# A helical minibinder against a BON domain protein

A tyrosine stands at the start of one helix of the target, with a second tyrosine beside it. Each offers a broad aromatic face and a hydroxyl able to form hydrogen bonds. The target was a BON domain-containing protein from Posidoniimonas, possibly a single domain of it, and the binder was a helical protein of 94 residues.

Target sequence: MPPTSKQRRAVLSHVADVPQFSAESSPSEGGSLASRIQSRIQRRLGDRIRDLQVYVIDKNVTLQGCCATYYSKQLAQHAALGVLEDERLENDICVGLVN

Starting binder: MESAYDIILKIFDKGLSKEELIEYIVELLDGIDYESMQEILQSSKMSPKIYTFLMIALDFLKKGKPDKKKLKKELKKEIEAHEKDEKEFKLLEN

Predicted starting complex, target first:
Amino acid sequence: MPPTSKQRRAVLSHVADVPQFSAESSPSEGGSLASRIQSRIQRRLGDRIRDLQVYVIDKNVTLQGCCATYYSKQLAQHAALGVLEDERLENDICVGLVN
Amino acid sequence: MESAYDIILKIFDKGLSKEELIEYIVELLDGIDYESMQEILQSSKMSPKIYTFLMIALDFLKKGKPDKKKLKKELKKEIEAHEKDEKEFKLLEN
């Protein structure tokens, strides 16, 4: 008996409660949404994320780039989720190529 | 043989030792697919440490056929890197 109803409640108590701006809905056209996500990740991670690219296609957001640790990858995801509202996030950031 | 759900509950609800956590994550790979794991990571509240280790498992699922021995090795290395990176982040953000 899986807790699917708990998982289906995608709005359960994760980061979405704290950043009020995550309620802002943007068009799939990227300029401001992609730029906001990129800026937030860059501010929080600094030089720990390299070649960061954010792609927004419809309601799908993809993160690409490289970082040294999975801790940094999860920070990038957390930062992006703080901006997103109903978009899906695919975290394609590569880990382990940097020493 | 435990189900993926039972394994996930143990990971979320326990103050596991590093060795126990590694073993549960390795077992989890046998019982869950990429899409289910990704949904859990997006919707679940969990500690940064557990979240980080589940992201490692997700990466191995994404690559297809996980090698459990290699996963154990990578998890051990990431534990050290996580502790170092967390300490450095706290210093930089202050």

Every structure and binding outcome here came from computation rather than experiment. The starting binder, which could not be placed on the target with confidence, served as the first lead. Each round made substitutions in the current lead and was compared with it.

## The binder's helices and connecting loop

Round 1 tested Ile56→Phe and Asp59→Ala, and the verdict was a loss of predicted binding. The pair enlarged a hydrophobic side chain and removed a charge on the binder's fourth helix. Neither design had a reliable pose, so contacts could not explain the result, and both substitutions were dropped.

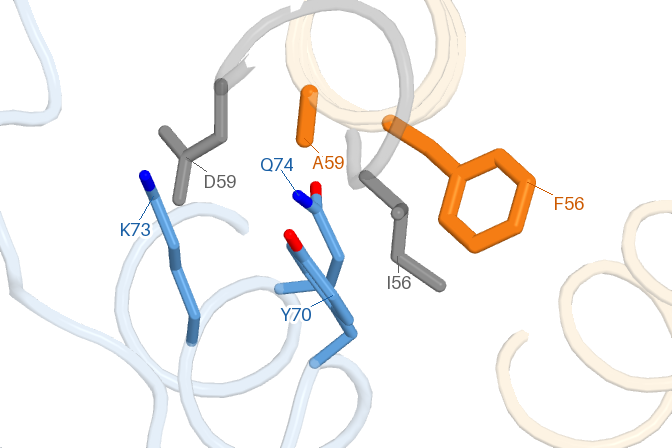
Ile56→Phe and Asp59→Ala near target Tyr70, Lys73 and Gln74, with old side chains in gray, new ones in orange and target residues in blue. Each close-up shows one of several predicted models, with close polar atoms joined by dashes; only those that persist from model to model count as bonds in the text.

In round 2, the outcome of Tyr5→Leu and Lys45→Leu was weaker predicted binding. The leucines, one in the first helix and one in a loop, left the placement uncertain and the cause unknown. The starting design remained the lead.

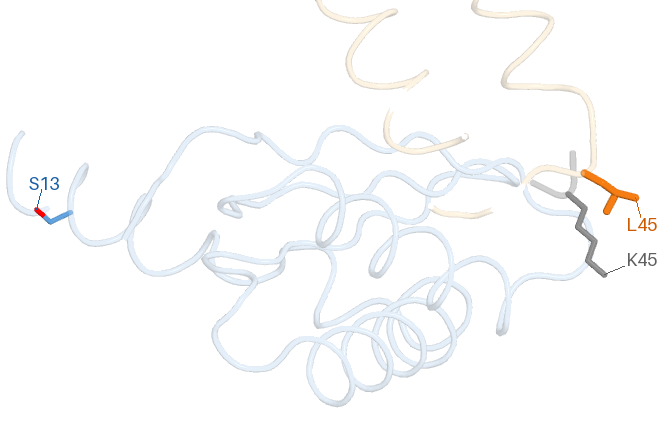
Lys45→Leu, shown with target Ser13.

For Ser44→Pro and Phe89→Asp in round 3, predicted binding increased. A credible pose emerged, with Pro44 in the loop grazing target His78 and Leu81. On the fifth helix, Asp89 formed salt bridges with target Arg44 and Arg48, and both packed against and hydrogen-bonded to target Tyr71. A carboxylate plausibly suited this basic patch better than a phenyl ring, although proline may also have helped by stiffening the loop. Both were kept.

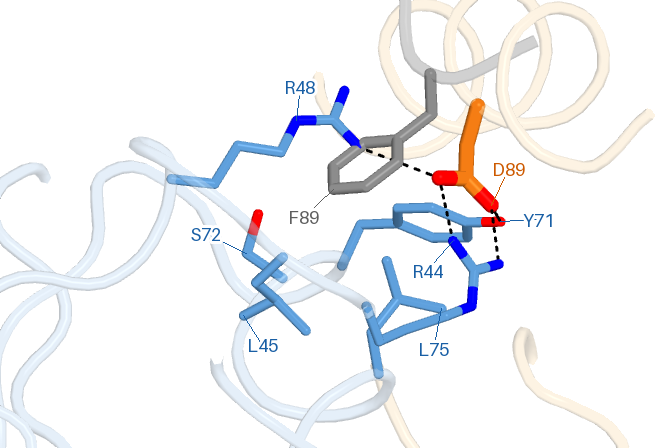
Phe89→Asp with target Arg44, Arg48 and Tyr71.

## The face of the target helix

What Met55→Leu did in round 4 was improve predicted binding. On the fourth helix, methionine had lain against target Tyr70, Lys73, Gln74 and Gln77. Leucine retained the first three, while binder Tyr51 picked up Gln77. The shorter, branched side chain may have filled the space with less flexibility to lose, and it joined the current lead.

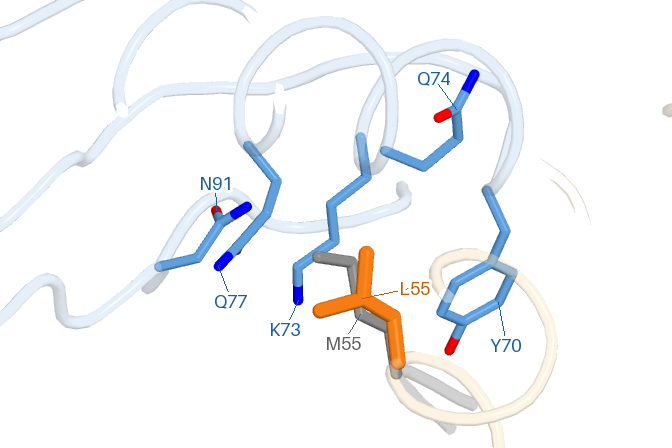
Met55→Leu among target Tyr70, Lys73, Gln74 and Gln77.

Round 5 assessed Tyr51→Thr and Thr52→Val, with a neutral verdict on predicted binding. On the fourth helix, the smaller Thr51 kept target Gln74 and Gln77 but gave up His78 and Leu81. Val52 settled against target Tyr70, Tyr71 and Gln74, which threonine had only skimmed. The changes may have offset each other, and neither was adopted.

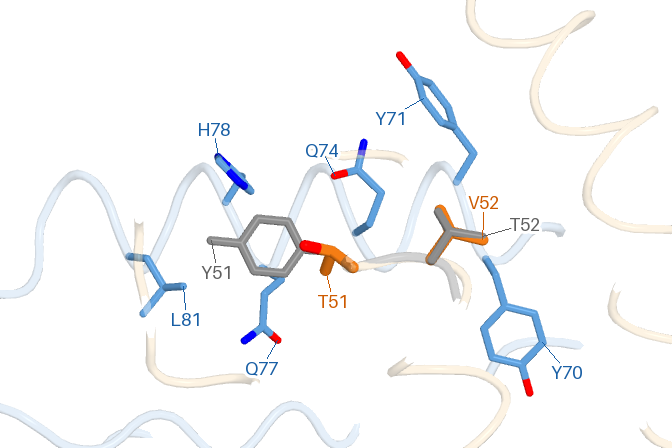
Tyr51→Thr and Thr52→Val beside target Tyr70, Tyr71, Gln74, Gln77, His78 and Leu81.

The outcome of Pro48→Ser and His82→Met in round 6 was a large predicted loss of binding. Pro48, on the fourth helix, had brushed target Gln74, and His82, on the fifth, had rested on target Tyr71. The variant had no dependable pose and was discarded. Losing proline's rigidity or histidine's ring could each have been responsible.

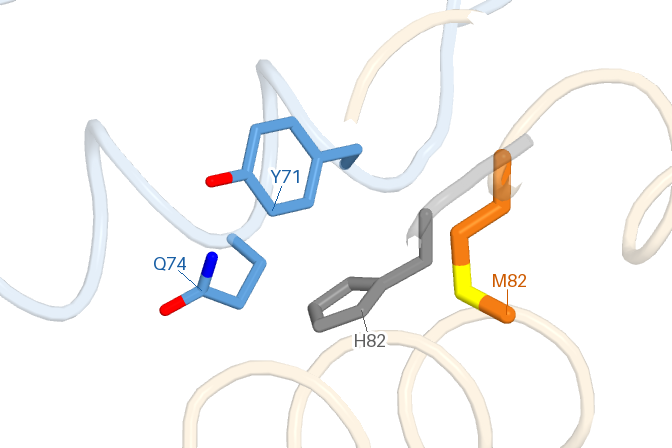
His82→Met beside target Tyr71 and Gln74.

## The target strand and the tyrosine pair

With Gln38→Glu and Leu41→Tyr in round 7, predicted binding decreased sharply. On the third helix, Gln38 had lightly touched the target strand from Arg88 to Glu90, and Leu41 had made a backbone hydrogen bond with target Gln77. The pose became unreliable, perhaps through repulsion from target Glu90 or crowding by the tyrosine. The pair was set aside.

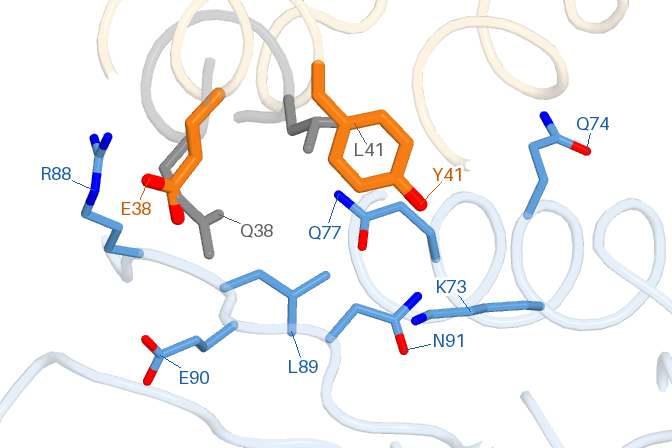
Gln38→Glu and Leu41→Tyr with target Gln77, Arg88, Leu89 and Glu90.

In round 8, Glu86→Asp and Asp89→Glu reduced predicted binding. Binder position 86 remained in marginal contact with target Tyr71. Glu89 kept the hydrogen bond to that tyrosine but lost the packing against it and the salt bridge to target Arg48. Since charge was conserved, side-chain length probably mattered. The current lead stood.

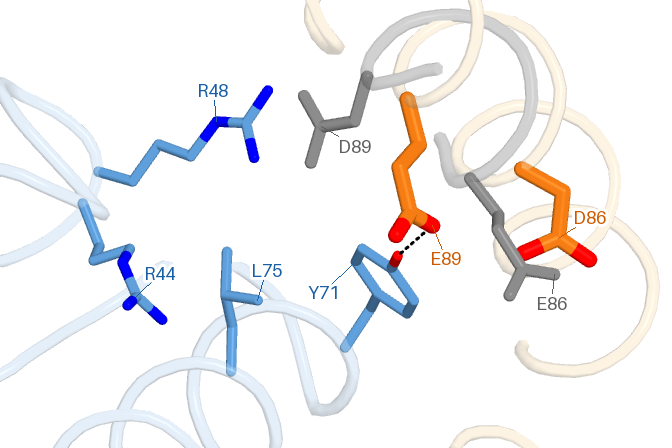
Glu86→Asp and Asp89→Glu near target Arg48 and Tyr71.

Round 9 tested Leu55→Lys, and the verdict was a large loss of predicted binding. Leucine had nestled against target Tyr70, Lys73 and Gln74, whereas the lysine variant could not be placed reliably. A positive charge in this sheltered spot, next to the target's own lysine, was probably costly. Leucine stayed.

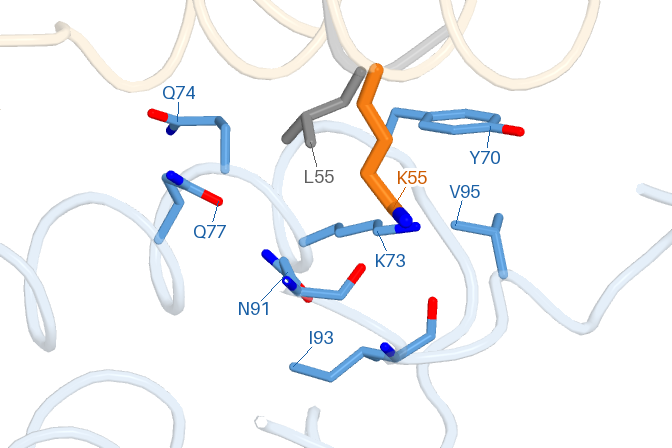
Leu55→Lys laid onto the earlier design's pose, among target Tyr70, Lys73, Gln74 and Gln77.

The outcome of Asp85→Gln in round 10 was a gain in predicted binding. On the fifth helix, aspartate had only packed against target Tyr71. Glutamine preserved that contact and reached target Thr69, adding packing and a hydrogen bond. A longer, neutral amide apparently suited this partly polar edge, and it was carried forward.

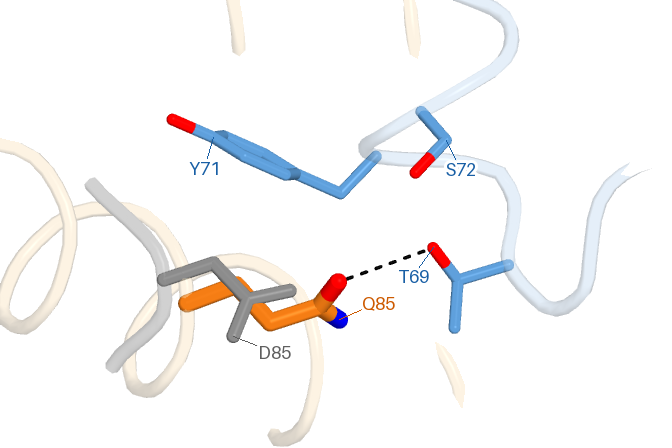
Asp85→Gln beside target Thr69, Tyr71 and Ser72.

For Gln42→Tyr and Pro44→Phe in round 11, predicted binding fell steeply. Gln42, on the third helix, had lain against target Arg88 and Leu89 and hydrogen-bonded to the latter's backbone, while Pro44 had grazed the target helix. With two aromatic rings in their place, no trustworthy pose remained. Added bulk or the loss of the amide may have been to blame, and neither substitution was kept.

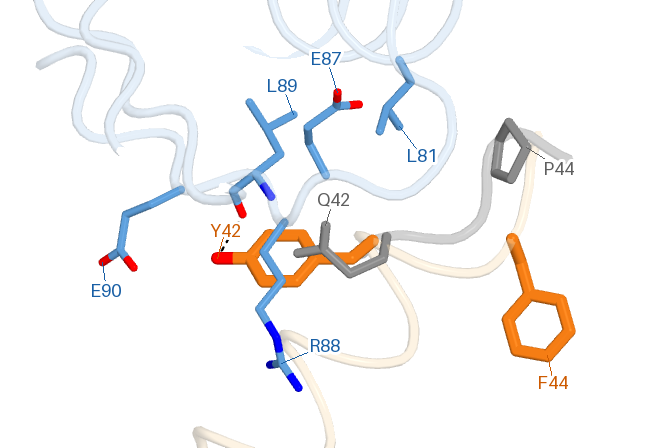
Gln42→Tyr and Pro44→Phe near target Leu81, Arg88 and Leu89.

## Polar contacts around the target helix

What Tyr51→Thr and Glu78→Gln did in round 12 was strengthen predicted binding. Tyr51 had covered target Gln77, His78 and Leu81. Threonine packed against Gln74, Gln77 and His78 and hydrogen-bonded to the histidine, which also gained a backbone hydrogen bond with binder Met46. On the fifth helix, Gln78 lay against target Tyr70 as glutamate had. Both entered the current lead, although the benefit of a small hydroxyl side chain could not be separated from that of removing a charge.

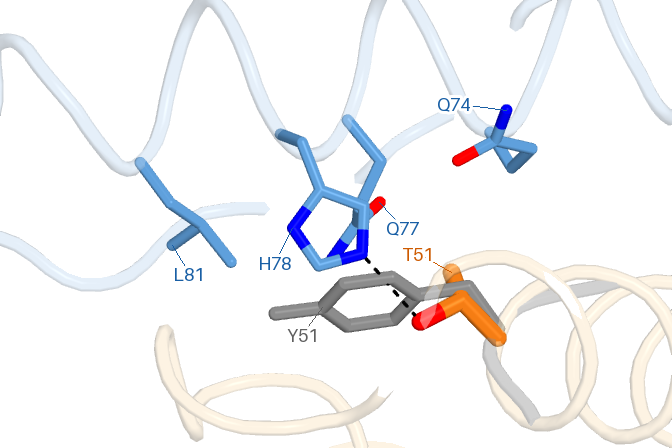
Tyr51→Thr with target Gln74, Gln77, His78 and Leu81.

Round 13 assessed Leu41→Trp and Glu93→Leu, and the verdict was a predicted loss of binding. Trp41 only brushed target Gln77, without the earlier backbone hydrogen bond, and binder Glu35 and Glu39 lost their salt bridges to target Arg88. Binder position 93 made no lasting contact in either form. The bulky indole may have displaced the third helix, and the pair was dropped.

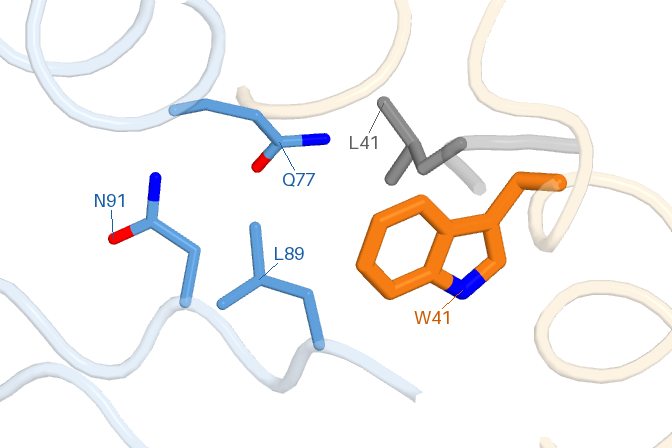
Leu41→Trp near target Gln77, Leu89 and Asn91.

The outcome of Pro44→Gln and Asp89→Gly in round 14 was weaker predicted binding. Neither new residue held a steady contact, so the links from position 89 to target Arg48 and Tyr71 vanished. Binder Gln42 gained contacts, but binder Leu41 and His82 lost theirs with target Gln77 and Gln74, respectively. The missing carboxylate was a likely contributor, though glycine also tends to destabilize helices. The current lead was unchanged.

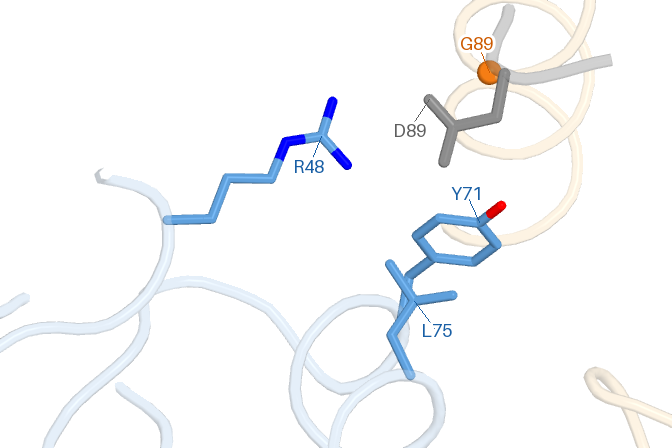
Asp89→Gly beside target Arg48, Tyr71 and Leu75.

## Where the target's helix and strand meet the binder

With Gln42→Phe and Leu55→Met in round 15, predicted binding decreased greatly. Phe42 spread across target Gln77, Leu89, Glu90 and Asn91 but lacked the hydrogen bond to the Leu89 backbone, and Met55 again reached target Gln77. Binder Tyr34 lost its hydrogen bond to target Glu90, and both salt bridges to target Arg88 disappeared. Wider packing apparently did not repay these polar losses, and round 4 had already favored leucine over methionine. Neither substitution survived.

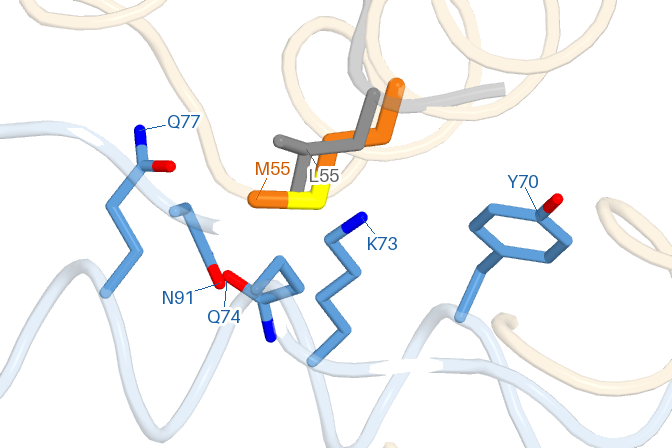
Leu55→Met among target Tyr70, Lys73, Gln74 and Gln77.

In round 16, Gln38→Ile and Ala81→Ile boosted predicted binding. Ile38 packed against target Glu90, which glutamine had hardly touched, and Ile81 on the fifth helix reached target Thr69, where alanine had made no steady contact. Binder Tyr34 also packed onto Glu90, and binder Gln42 gained target Leu81 and a hydrogen bond to the Glu87 backbone. Binder Glu39 lost its salt bridge and Met46 its backbone hydrogen bond. The isoleucines may have filled gaps against the carbon portions of polar residues, and both were retained.

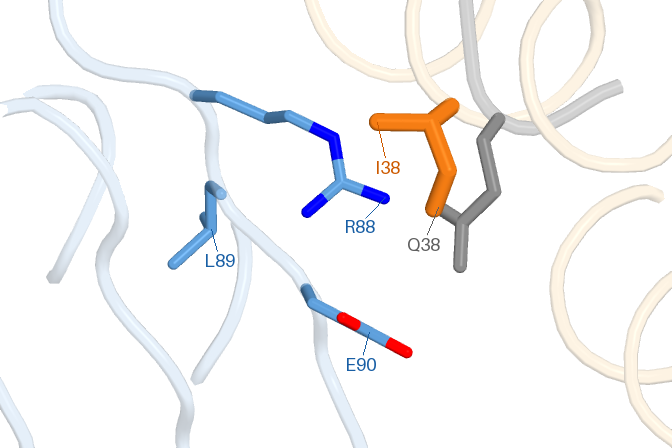
Gln38→Ile against target Arg88, Leu89 and Glu90.

Round 17 tested Thr52→Val alone, and the verdict was a loss of predicted binding. Valine added target Gln74 to the existing contact with Tyr70, but binder His82 lost Gln74 and binder Gln85 lost its hydrogen bond to target Thr69. Exchanging a hydroxyl for a methyl seemed to unsettle these neighbors, a cost that Thr51 may have masked in round 5. Threonine was retained.

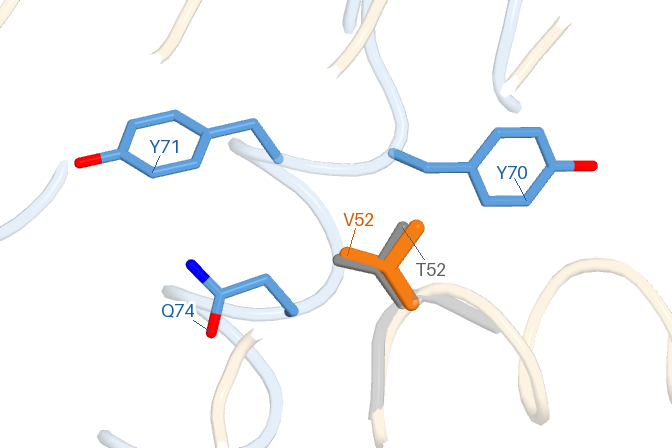
Thr52→Val beside target Tyr70, Tyr71 and Gln74.

The outcome of Glu39→Asp and His82→Thr in round 18 was a large drop in predicted binding. On the third helix, Asp39 formed a salt bridge with target Arg88, which also gained contacts with binder Glu35 and Ile38. However, Thr82 kept target Tyr71 while losing Gln74, binder Gln42 lost target Leu81 and Glu87, and binder Gln85 no longer packed on target Thr69. The binder may have shifted toward the arginine at the expense of a better overall fit. The pair was not adopted.

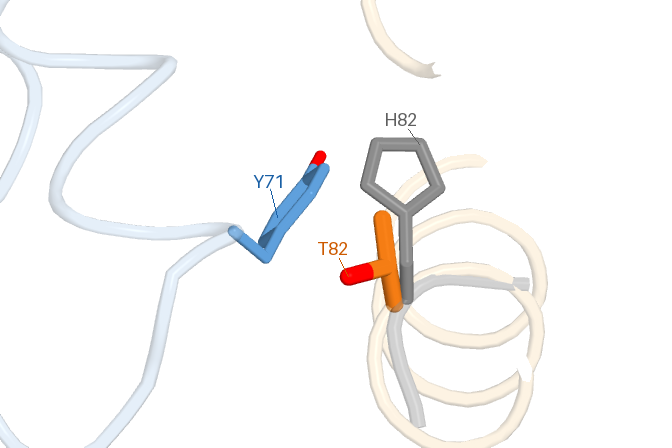
His82→Thr beside target Tyr71, with the old binder laid onto the new pose.

For Glu35→Asp in round 19, predicted binding showed no real change. Either acid on the third helix formed a salt bridge with target Arg88, whose flexibility probably accommodated both lengths. Binder Ile38 gained contact with that arginine while Thr52 lost target Tyr70. The current lead kept its glutamate.

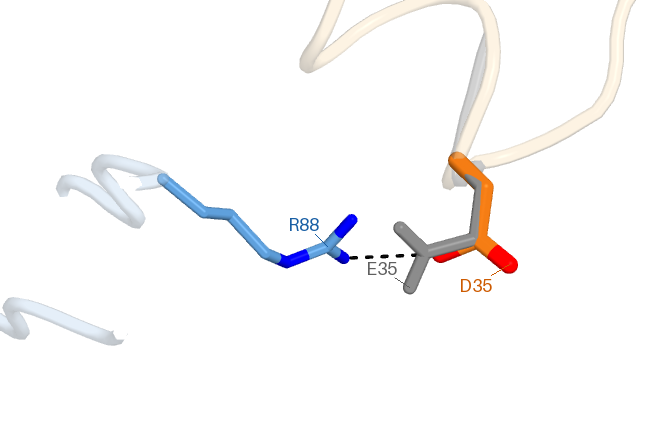
Glu35→Asp with target Arg88.

## The whole interface

The best design was the lead from round 16, with a confidently modelled interface and far better predicted binding than the start. It carried Gln38→Ile, Ser44→Pro, Tyr51→Thr, Met55→Leu, Glu78→Gln, Ala81→Ile, Asp85→Gln and Phe89→Asp.

Final binder: MESAYDIILKIFDKGLSKEELIEYIVELLDGIDYESMIEILQSPKMSPKITTFLLIALDFLKKGKPDKKKLKKELKKQIEIHEKQEKEDKLLEN

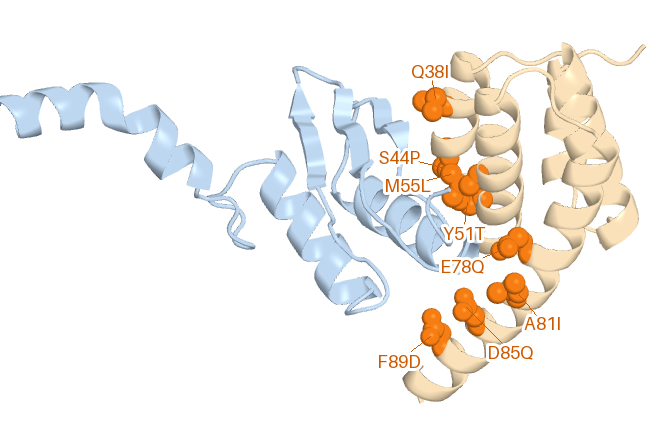
The final complex, with the target in pale blue, the binder in pale orange and side chains that differ from the start as orange spheres.

The predictions favored a binder that surrounded target Tyr70 and Tyr71. The clearest preferences, each from a single substitution, were a compact hydrophobic leucine at binder position 55 against target Tyr70, Lys73 and Gln74, a neutral glutamine at 85 reaching target Thr69, and threonine over valine at 52. Paired substitutions suggested a short acid at 89 for target Arg48 and Tyr71, histidine at 82, threonine at 51 for target His78, and isoleucines at 38 and 81. Binder Ile56 and Gln78 also covered target Tyr70, while binder Asp59 and Lys62, never tested alone, formed salt bridges with target Lys73 and Asp92, respectively.

Along the target strand, the models favored an amide at binder position 42 to bond with the backbone, and accepted either acid at 35 opposite target Arg88. They disfavored lysine at 55 and, always in paired substitutions, aromatic bulk at 41 or 42 and the replacement of His82 or Asp89. Extra packing or a new salt bridge was generally not predicted to help when it came at the cost of neighboring hydrogen bonds.